# Fitting an antibody to a SnoaL-like domain

How does an antibody grip a surface where acidic and basic side chains lie among aromatic rings? Covering a ring sheds water profitably, but covering a charge is costly unless a partner takes the water's place. This site, on a SnoaL-like domain-containing protein, poses both problems.

Target: MSPFDGVSPEQFIADFMTSFTDEIVRGEEDPGPIVDRYYTPDMIQIADGVRIDRDKLIAHIRPVRKNLTHYRLEVHEALASGNRIAARFTLHGQMRKKAVATEVHFFGELAADGRMSRAHQLTRALPTGQGGQGGQPAPGKEEA

Starting antibody Fv: VH: EVQLVESGGGLVQPGGSLRLSCAASGFSISYAIMTWVRQAPGKGLEWVSVIYPYGNAKYADSVKGRFTISRHNSKNTLFLQMNSLRAEDTAVYYCARRNHYGDFDVWGQGTTVTVSS VL: DIQMTQSPSSLSASVGDRVTITCRASQSIYDDLNWYQQKPGKAPKLLIFAASSLYTGAPSRFSGSGSGTDFTLTISSLQPEDFATYYCQQVPRSFPTTFGQGTKLEIK

In silico complex, binder last:
Amino acid sequence: MSPFDGVSPEQFIADFMTSFTDEIVRGEEDPGPIVDRYYTPDMIQIADGVRIDRDKLIAHIRPVRKNLTHYRLEVHEALASGNRIAARFTLHGQMRKKAVATEVHFFGELAADGRMSRAHQLTRALPTGQGGQGGQPAPGKEEA
Amino acid sequence: EVQLVESGGGLVQPGGSLRLSCAASGFSISYAIMTWVRQAPGKGLEWVSVIYPYGNAKYADSVKGRFTISRHNSKNTLFLQMNSLRAEDTAVYYCARRNHYGDFDVWGQGTTVTVSS
Amino acid sequence: DIQMTQSPSSLSASVGDRVTITCRASQSIYDDLNWYQQKPGKAPKLLIFAASSLYTGAPSRFSGSGSGTDFTLTISSLQPEDFATYYCQQVPRSFPTTFGQGTKLEIK
Repeated sequence: MSPFDGVSPEQFIADFMTSFTDEIVRGEEDPGPIVDRYYTPDMIQIADGVRIDRDKLIAHIRPVRKNLTHYRLEVHEALASGNRIAARFTLHGQMRKKAVATEVHFFGELAADGRMSRAHQLTRALPTGQGGQGGQPAPGKEEA
Repeated sequence: EVQLVESGGGLVQPGGSLRLSCAASGFSISYAIMTWVRQAPGKGLEWVSVIYPYGNAKYADSVKGRFTISRHNSKNTLFLQMNSLRAEDTAVYYCARRNHYGDFDVWGQGTTVTVSS
Repeated sequence: DIQMTQSPSSLSASVGDRVTITCRASQSIYDDLNWYQQKPGKAPKLLIFAASSLYTGAPSRFSGSGSGTDFTLTISSLQPEDFATYYCQQVPRSFPTTFGQGTKLEIK
């Protein structure tokens, strides 16, 4: 059964990214359990050529919690086939008083239980005036 | 068409239990952020509970320990198990979907719970 | 938690009037504020999100403004179907979320 039956791929990626970010940013829970709910223990993400495993992803949560004041995700398009998803989206965020925006091209692979096992992404920073109005950041561990 | 339909409300005595259901159509709840919001007679809206895509849940302090949110993915149905009910739990209970901007963009029609002797 | 205070709690106005409802947050919520309309016996409907963005299908006579702690919902020319109670909601990207106590708008 596809995890995308009855769910648009755009809705899936949006809910995945925003719920993960929500649990990271607003939670006081230890990062490990959060990551384990969304990613398999053997997860690997390649982000702009940088290999990110579970331990690196967990280590990234603390800086994201400290620095991110609010965020917005804007999904442009997504496609799914079987357990694979591809998406293009922009992460808008605010670090104190500075707006940031990052366009992300994302390929992901889900395990049978619906958790992310593999991800590959390329990112492009956007001019701050273009995407700086209340955007959602990437889940902080998926960025290099 | 995206719809949410609540059921399971009724009259119950203090200390009793009810289970509310919220049937979803037009989208899958399996990985959606789903919520319960209630409204006491003549009062405003109060958030009750949320369930995240992979099963983590949060509760308002007023219901923590007494209410349990859950979902049954194959039935595309959200539940709220309400135990140890009190008079102040009397309300119309709405289920709602949270979209990726944080907005509650789809609401059910509500189901009424009355807790009274 | 963040408390949301609406003003006024109720008001009466005539068709064609410009109506303003305010909402104050107990601490800065940036632009993380929604406005809902609720008619008697019905579920709330989203009107404004992100403080000032009009939700798809909401009438253009509704507008929102503000950031930080002070927010305003404006109806530029009141219509008979605008009789309702209006709620603001602070919407952090996490829970808990809180609603204002509501503003009941009565049409004369």

Every structure and every effect on binding here is computed by a model, and none is measured. Numbering runs sequentially along each chain. Binder residues are marked VH or VL, and all others belong to the target.

## The target's helices

VH Tyr52 lies against Ser19, Asp22 and Glu23, hydrogen bonding to Asp22. VH Asn56 touches Arg37 and hydrogen bonds to Glu23. Does VH Tyr52→Asn/Asn56→Trp raise, lower or preserve predicted binding?

Result: It lowers it sharply, so the starting design remains the running best. The model cannot place this mutant reliably. Losing a broad ring, adding bulk beside it, or both could be responsible.

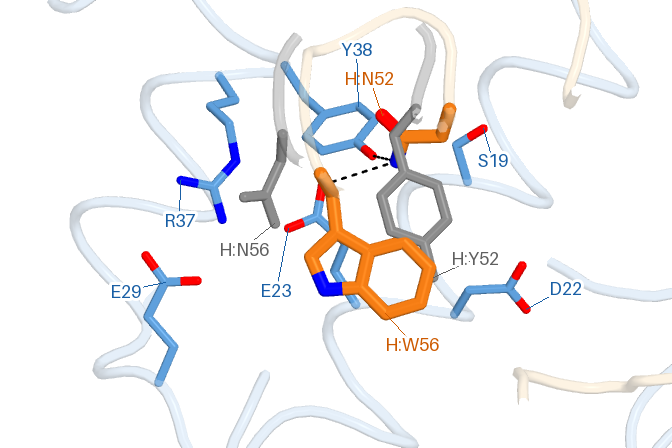
VH Tyr52→Asn/Asn56→Trp near Ser19, Asp22, Glu23 and Arg37, with old side chains gray, new ones orange and target residues blue. In every panel, a dashed line is a polar contact in that particular model; the text follows the consensus of the predictions, so the two can differ.

VH Ala32 grazes Asp15 and VH His100 rests on Ala14, while VL Tyr55 and VL Pro92 have no stable contacts. Does VH Ala32→Arg/His100→Ser with VL Tyr55→His/Pro92→His make a weaker predicted binder?

Result: No, a stronger one, and it becomes the running best. VH Arg32 packs against Gln11 and forms a salt bridge with Asp15. VH Ser100 skims Thr18 and Leu73, VL His92 skims Arg26 and Thr69, and VL His55 stays clear. VL Arg93 loses Tyr71, and VL Ser94 loses Arg26. The new charge pair plausibly drives the gain, though no edit is isolated.

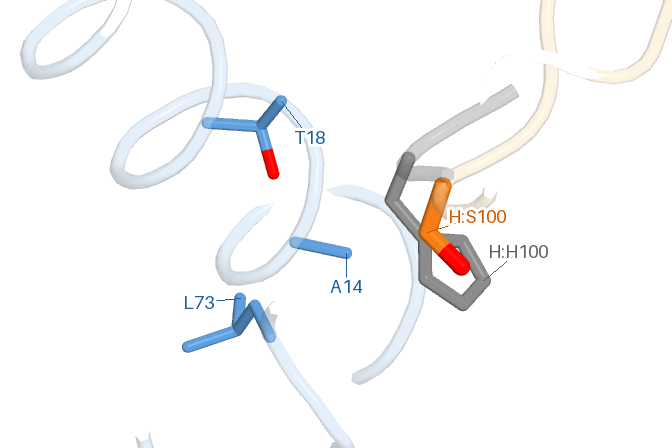
VH His100→Ser beside Ala14, Thr18 and Leu73.

VH Tyr54 nestles among Phe16, Arg37, Tyr38 and Gly114, hydrogen bonding to that glycine's backbone. VL Phe95 makes a backbone hydrogen bond to Arg26. VH Tyr54→Glu with VL Phe95→Trp: keep or toss?

Result: Toss; predicted binding is far worse, and no dependable pose emerges. Glutamate might seem a match for Arg37, but it probably pays heavily to sit among aromatic rings. The tryptophan may contribute too.

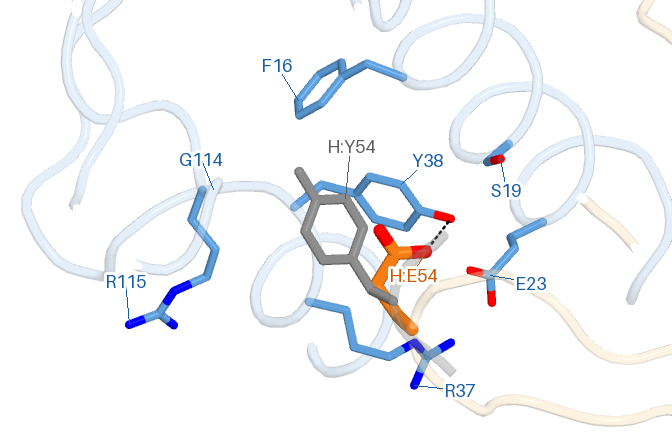
VH Tyr54→Glu with Phe16, Arg37, Tyr38 and Gly114.

VH Tyr31 covers Pro3 and Phe12, and VH Tyr54 still occupies its aromatic niche. Which way does VH Tyr31→His/Tyr54→Thr move predicted binding?

Result: Far down, and the mutant is dropped. VH His31 keeps Phe12, reaches Val7 and hydrogen bonds to the Pro3 backbone. VH Thr54 retains Arg37 and Tyr38 but loses Phe16 and Gly114. Threonine's short reach is the likelier culprit.

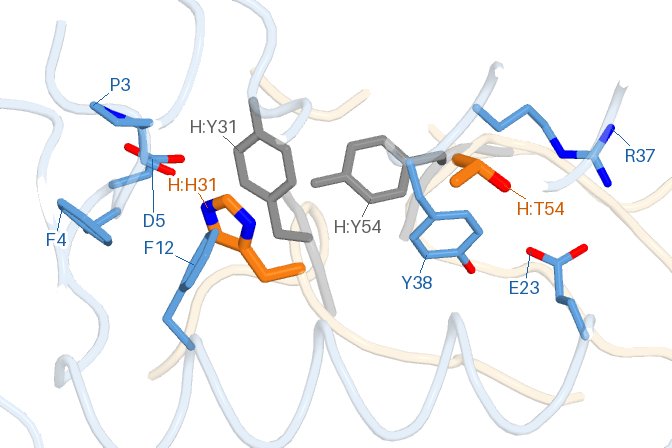
VH Tyr31→His/Tyr54→Thr with Pro3, Phe12, Arg37 and Tyr38.

## CDR-H1 and its neighbours

VH Ser28 sits on Gly6, their backbones hydrogen bonded, while VH Ser30 has no lasting contact. VH Ile33 and VH Tyr52 both press on Ser19. Is VH Ser28→Gln/Ser30→Asn/Ile33→Leu/Tyr52→Glu predicted to weaken binding?

Result: Yes, greatly, and we discard it. Its placement is too uncertain to read contacts from. One suspect is VH Glu52, which would bring negative charge toward Asp22 and Glu23.

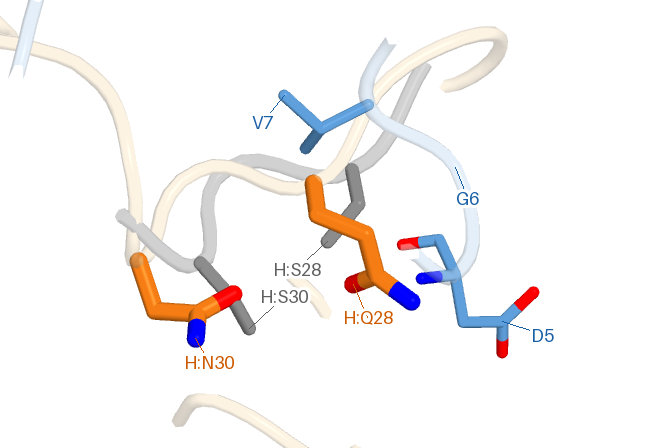
VH Ser28→Gln/Ser30→Asn near Asp5, Gly6 and Val7, with the mutant laid onto the earlier pose.

Now consider just that pair over Ser19, where the tyrosine also reaches Asp22 and Glu23. Should we keep or toss VH Ile33→Leu/Tyr52→His?

Result: Toss; predicted binding falls steeply, without a trustworthy pose. Both edits look mild, but leucine branches at a different carbon and histidine is shorter than tyrosine. Together they may spoil the fit against the helix.

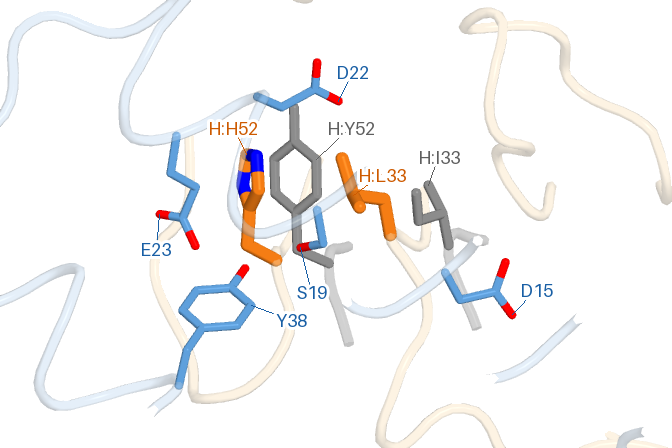
VH Ile33→Leu/Tyr52→His facing Ser19, Asp22 and Glu23.

VH Ser28 holds Gly6, VH Arg32 pairs with Asp15, and VL Phe95 bonds through its backbone to Arg26. Does VH Ser28→Pro/Arg32→Ser with VL Phe95→Pro raise, lower or preserve predicted binding?

Result: It lowers it greatly, and the running best stands. VH Pro28 moves to Val7, VH Ser32 only brushes Asp15, and VL Pro95 only brushes Arg26. VL Ser94 loses its hydrogen bond to Asp22. VL Val91 gains a backbone bond to Arg26, but VH Arg98 also nears that like charge. The missing salt bridge probably matters, and proline, lacking a backbone NH, may add to the cost.

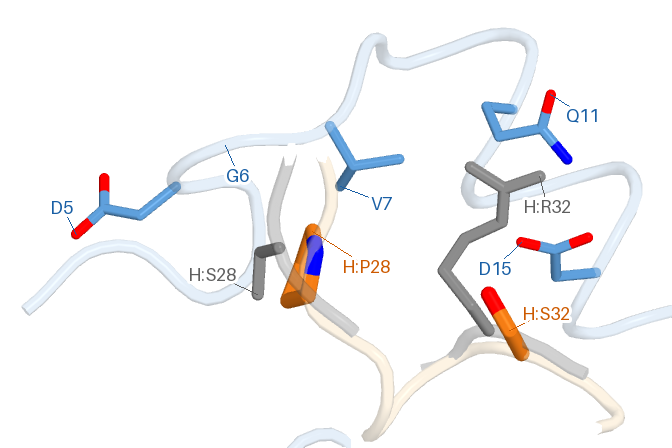
VH Ser28→Pro/Arg32→Ser with Gly6, Val7, Gln11 and Asp15.

Recall VH Ser28 on Gly6, the unengaged VH Ser30, VH Tyr31 on Pro3 and Phe12, and VH Tyr54 against Phe16 and Tyr38. Would you expect weaker binding from VH Ser28→His/Ser30→Asp/Tyr31→Arg/Tyr54→Asn?

Result: Yes, the prediction is far weaker, and the mutant is set aside. The model settles on no convincing arrangement. Exchanging both rings for polar side chains probably leaves the target's hydrophobic patches poorly covered.

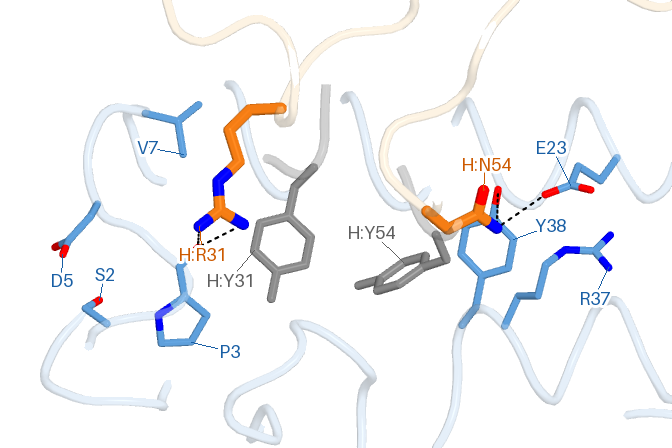
VH Tyr31→Arg/Tyr54→Asn near Pro3, Val7, Arg37 and Tyr38.

## Where VH and VL share the surface

VH Arg32 bridges to Asp15. VH Tyr101 leans on Arg72, which forms a salt bridge with VL Asp31. VL Arg93 hydrogen bonds to the backbones of Val25 and Leu68 and lies against the like-charged Arg26. VH Arg32→Asn/Tyr101→Gln with VL Asp31→Asn/Arg93→Lys: keep or toss?

Result: Toss; modelled binding is much worse and the pose unreliable. Two salt bridges lose their charged binder partners at once, which may explain it, but we cannot apportion the loss.

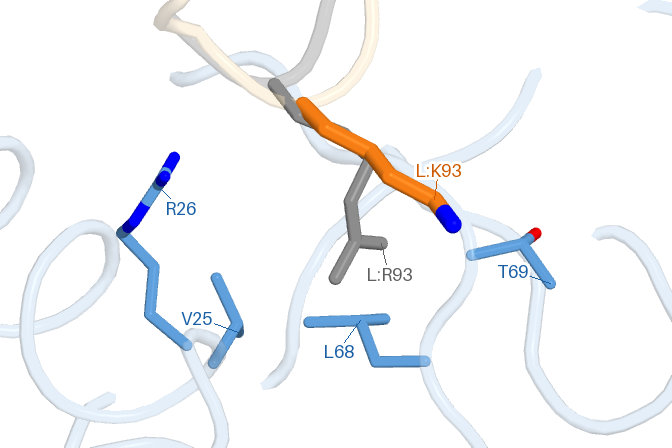
VL Arg93→Lys beside Val25, Arg26, Leu68 and Thr69.

VH Phe27 grazes Gly6, VH Tyr52 spans Ser19, Asp22 and Glu23, and VL Phe95 has its backbone bond to Arg26. What does VH Phe27→Ile/Tyr52→His with VL Phe95→Leu do to predicted binding?

Result: It lowers it, though less drastically, and we pass it over. VH His52 hydrogen bonds to Ser19 but reaches neither acid, a likely cost. VH Ile27 still grazes Gly6, VL Leu95 merely skims Arg26, and VH Pro53 picks up Asp15. Histidine can thus be accommodated in a pose, hinting that VH Leu33 contributed to the earlier collapse.

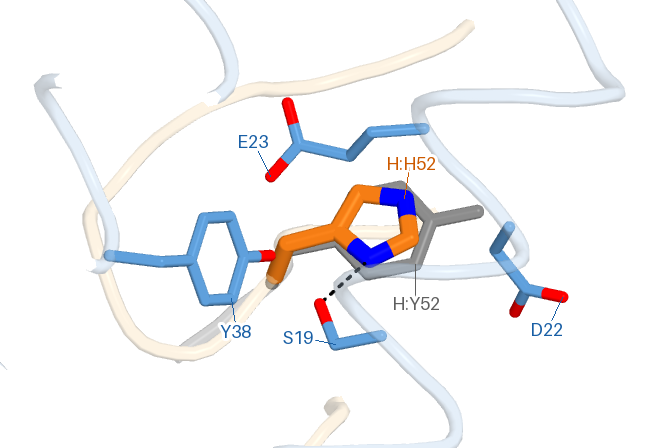
VH Tyr52→His with Ser19, Asp22 and Glu23.

VL Tyr30 lies on His70 and Gln94, away from VH Ile33 and VH Tyr52 at Ser19. Does VH Ile33→Leu/Tyr52→His with VL Tyr30→Glu weaken predicted binding?

Result: Yes, severely, with no credible pose, so it is rejected. The VH pair does this by itself, so we learn little about the glutamate.

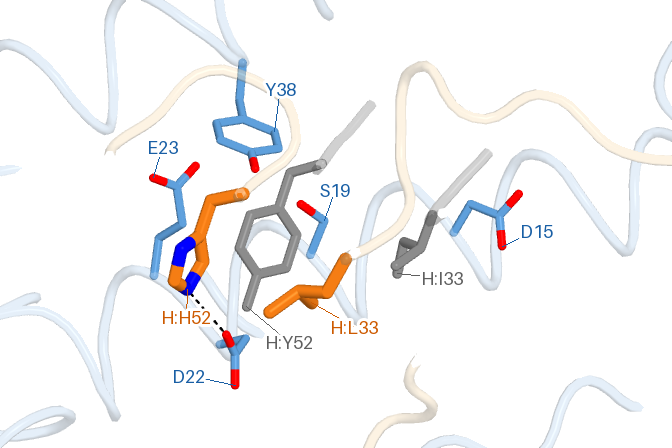
VH Ile33→Leu/Tyr52→His near Asp15, Ser19, Asp22 and Glu23.

VH Ser28 meets Gly6, VL Tyr30 meets His70 and Gln94, and VL Asp31 pairs with Arg72. Keep or toss VH Ser28→Lys with VL Tyr30→Lys/Asp31→Gly?

Result: Either, since predicted binding is about the same; the running best stays. The pose shifts, putting VH Lys28 on Val7, VL Lys30 on Thr69 and VL Gly31 just within reach of His70. VH Ser30 gains a hydrogen bond to Asp5, while VH Tyr31 reaches Asp15 and trades packing on Pro3 for a bond to its backbone. These gains may offset the lost salt bridge.

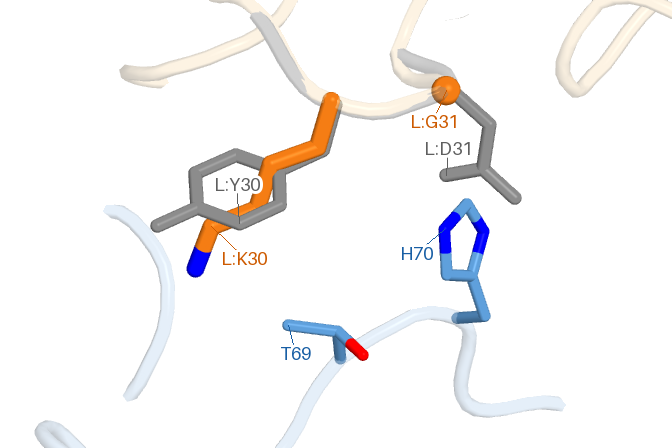
VL Tyr30→Lys/Asp31→Gly near Thr69 and His70, with the old binder laid onto the new pose.

## CDR-H2 and the CDR3 loops

VH Asn56 touches Arg37 and hydrogen bonds to Glu23, while VH Tyr101 rests against Arg72. Does VH Asn56→Gly/Tyr101→Ser raise, lower or preserve predicted binding?

Result: It raises it, giving a new running best. VH Gly56 hardly touches Glu23 or Arg37, VH Ser101 has no persistent contact, and VH Tyr54 gains Arg115. The contacts do not readily explain the improvement. Perhaps glycine lets the loop settle more comfortably.

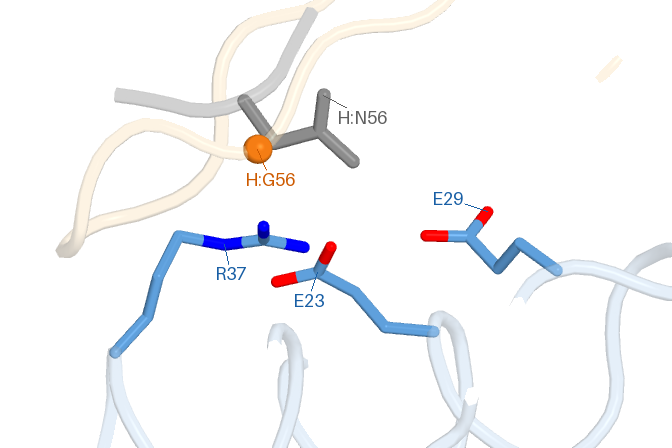
VH Asn56→Gly near Glu23, Glu29 and Arg37.

VH Pro53 sits on Ser19, VL Ser94 hydrogen bonds to Asp22, and VL Phe95 now only grazes Arg26. Does VH Pro53→Ile with VL Ser94→Pro/Phe95→Ile make a weaker predicted binder?

Result: No, a stronger one, which takes over as the running best. VH Ile53 packs against Asp15, Phe16, Ser19 and Tyr38 and makes a backbone hydrogen bond to Ser19. VL Pro94 leaves Asp22 for Arg26, and VL Ile95 makes no regular contact. VH Ser100 settles on Thr18, while VH Tyr54 loses Arg115. Isoleucine offers both nonpolar surface and the NH that proline lacks, making it the likeliest contributor of the three.

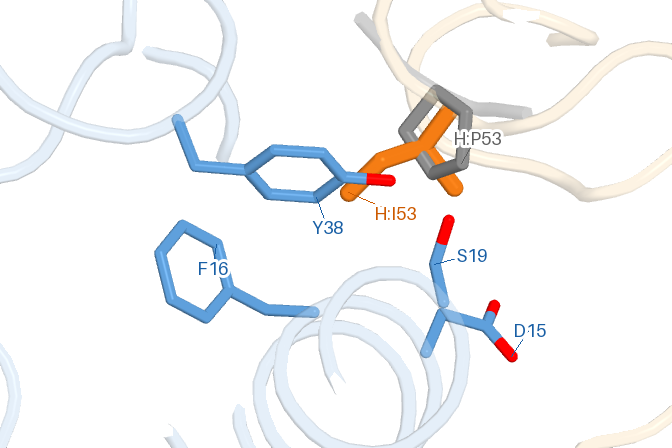
VH Pro53→Ile among Asp15, Phe16, Ser19 and Tyr38.

## What the target wants

The overall best carries VH Ala32→Arg/Pro53→Ile/Asn56→Gly/His100→Ser/Tyr101→Ser and VL Tyr55→His/Pro92→His/Ser94→Pro/Phe95→Ile. Its interface is modelled confidently, and its predicted binding is far better than the starting design's.

Final design: VH: EVQLVESGGGLVQPGGSLRLSCAASGFSISYRIMTWVRQAPGKGLEWVSVIYIYGGAKYADSVKGRFTISRHNSKNTLFLQMNSLRAEDTAVYYCARRNSSGDFDVWGQGTTVTVSS VL: DIQMTQSPSSLSASVGDRVTITCRASQSIYDDLNWYQQKPGKAPKLLIFAASSLHTGAPSRFSGSGSGTDFTLTISSLQPEDFATYYCQQVHRPIPTTFGQGTKLEIK

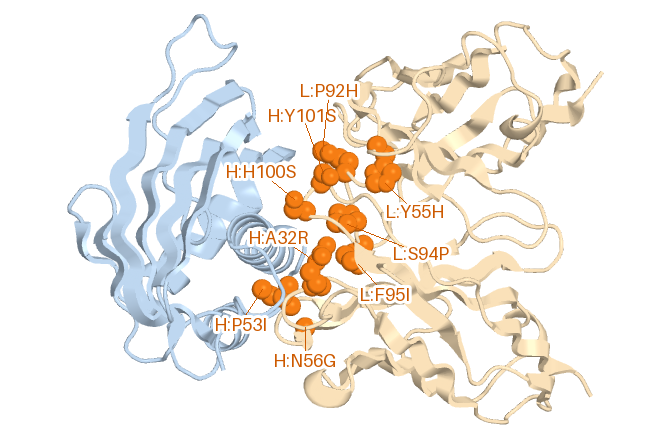
The whole final complex, target pale blue and binder pale orange, with side chains that differ from the start as orange spheres.

The predictions favor a central set of rings and branched hydrophobic side chains. VH Tyr54 and VH Ile53 cover Phe16 and Tyr38, VH Tyr52 and VH Ile33 lie over Ser19, and VH Tyr31 covers Pro3 and Phe12.

Around these, they favor matched charges, notably VH Arg32 against Asp15. The final model also pairs VH Arg98 with Asp22, VH Lys58 with Glu29, and VL Asp31 and VL Asp32 with Arg72, although VL Asp31 appears replaceable. Small residues suit VH 56, 100 and 101, while VL His92 and VL Pro94 meet Arg26.

They argue against shrinking or charging the central tyrosines, removing VH Arg32, or assuming that leucine can stand in for VH Ile33. Because every mutant combines edits, these preferences remain inferences about individual positions.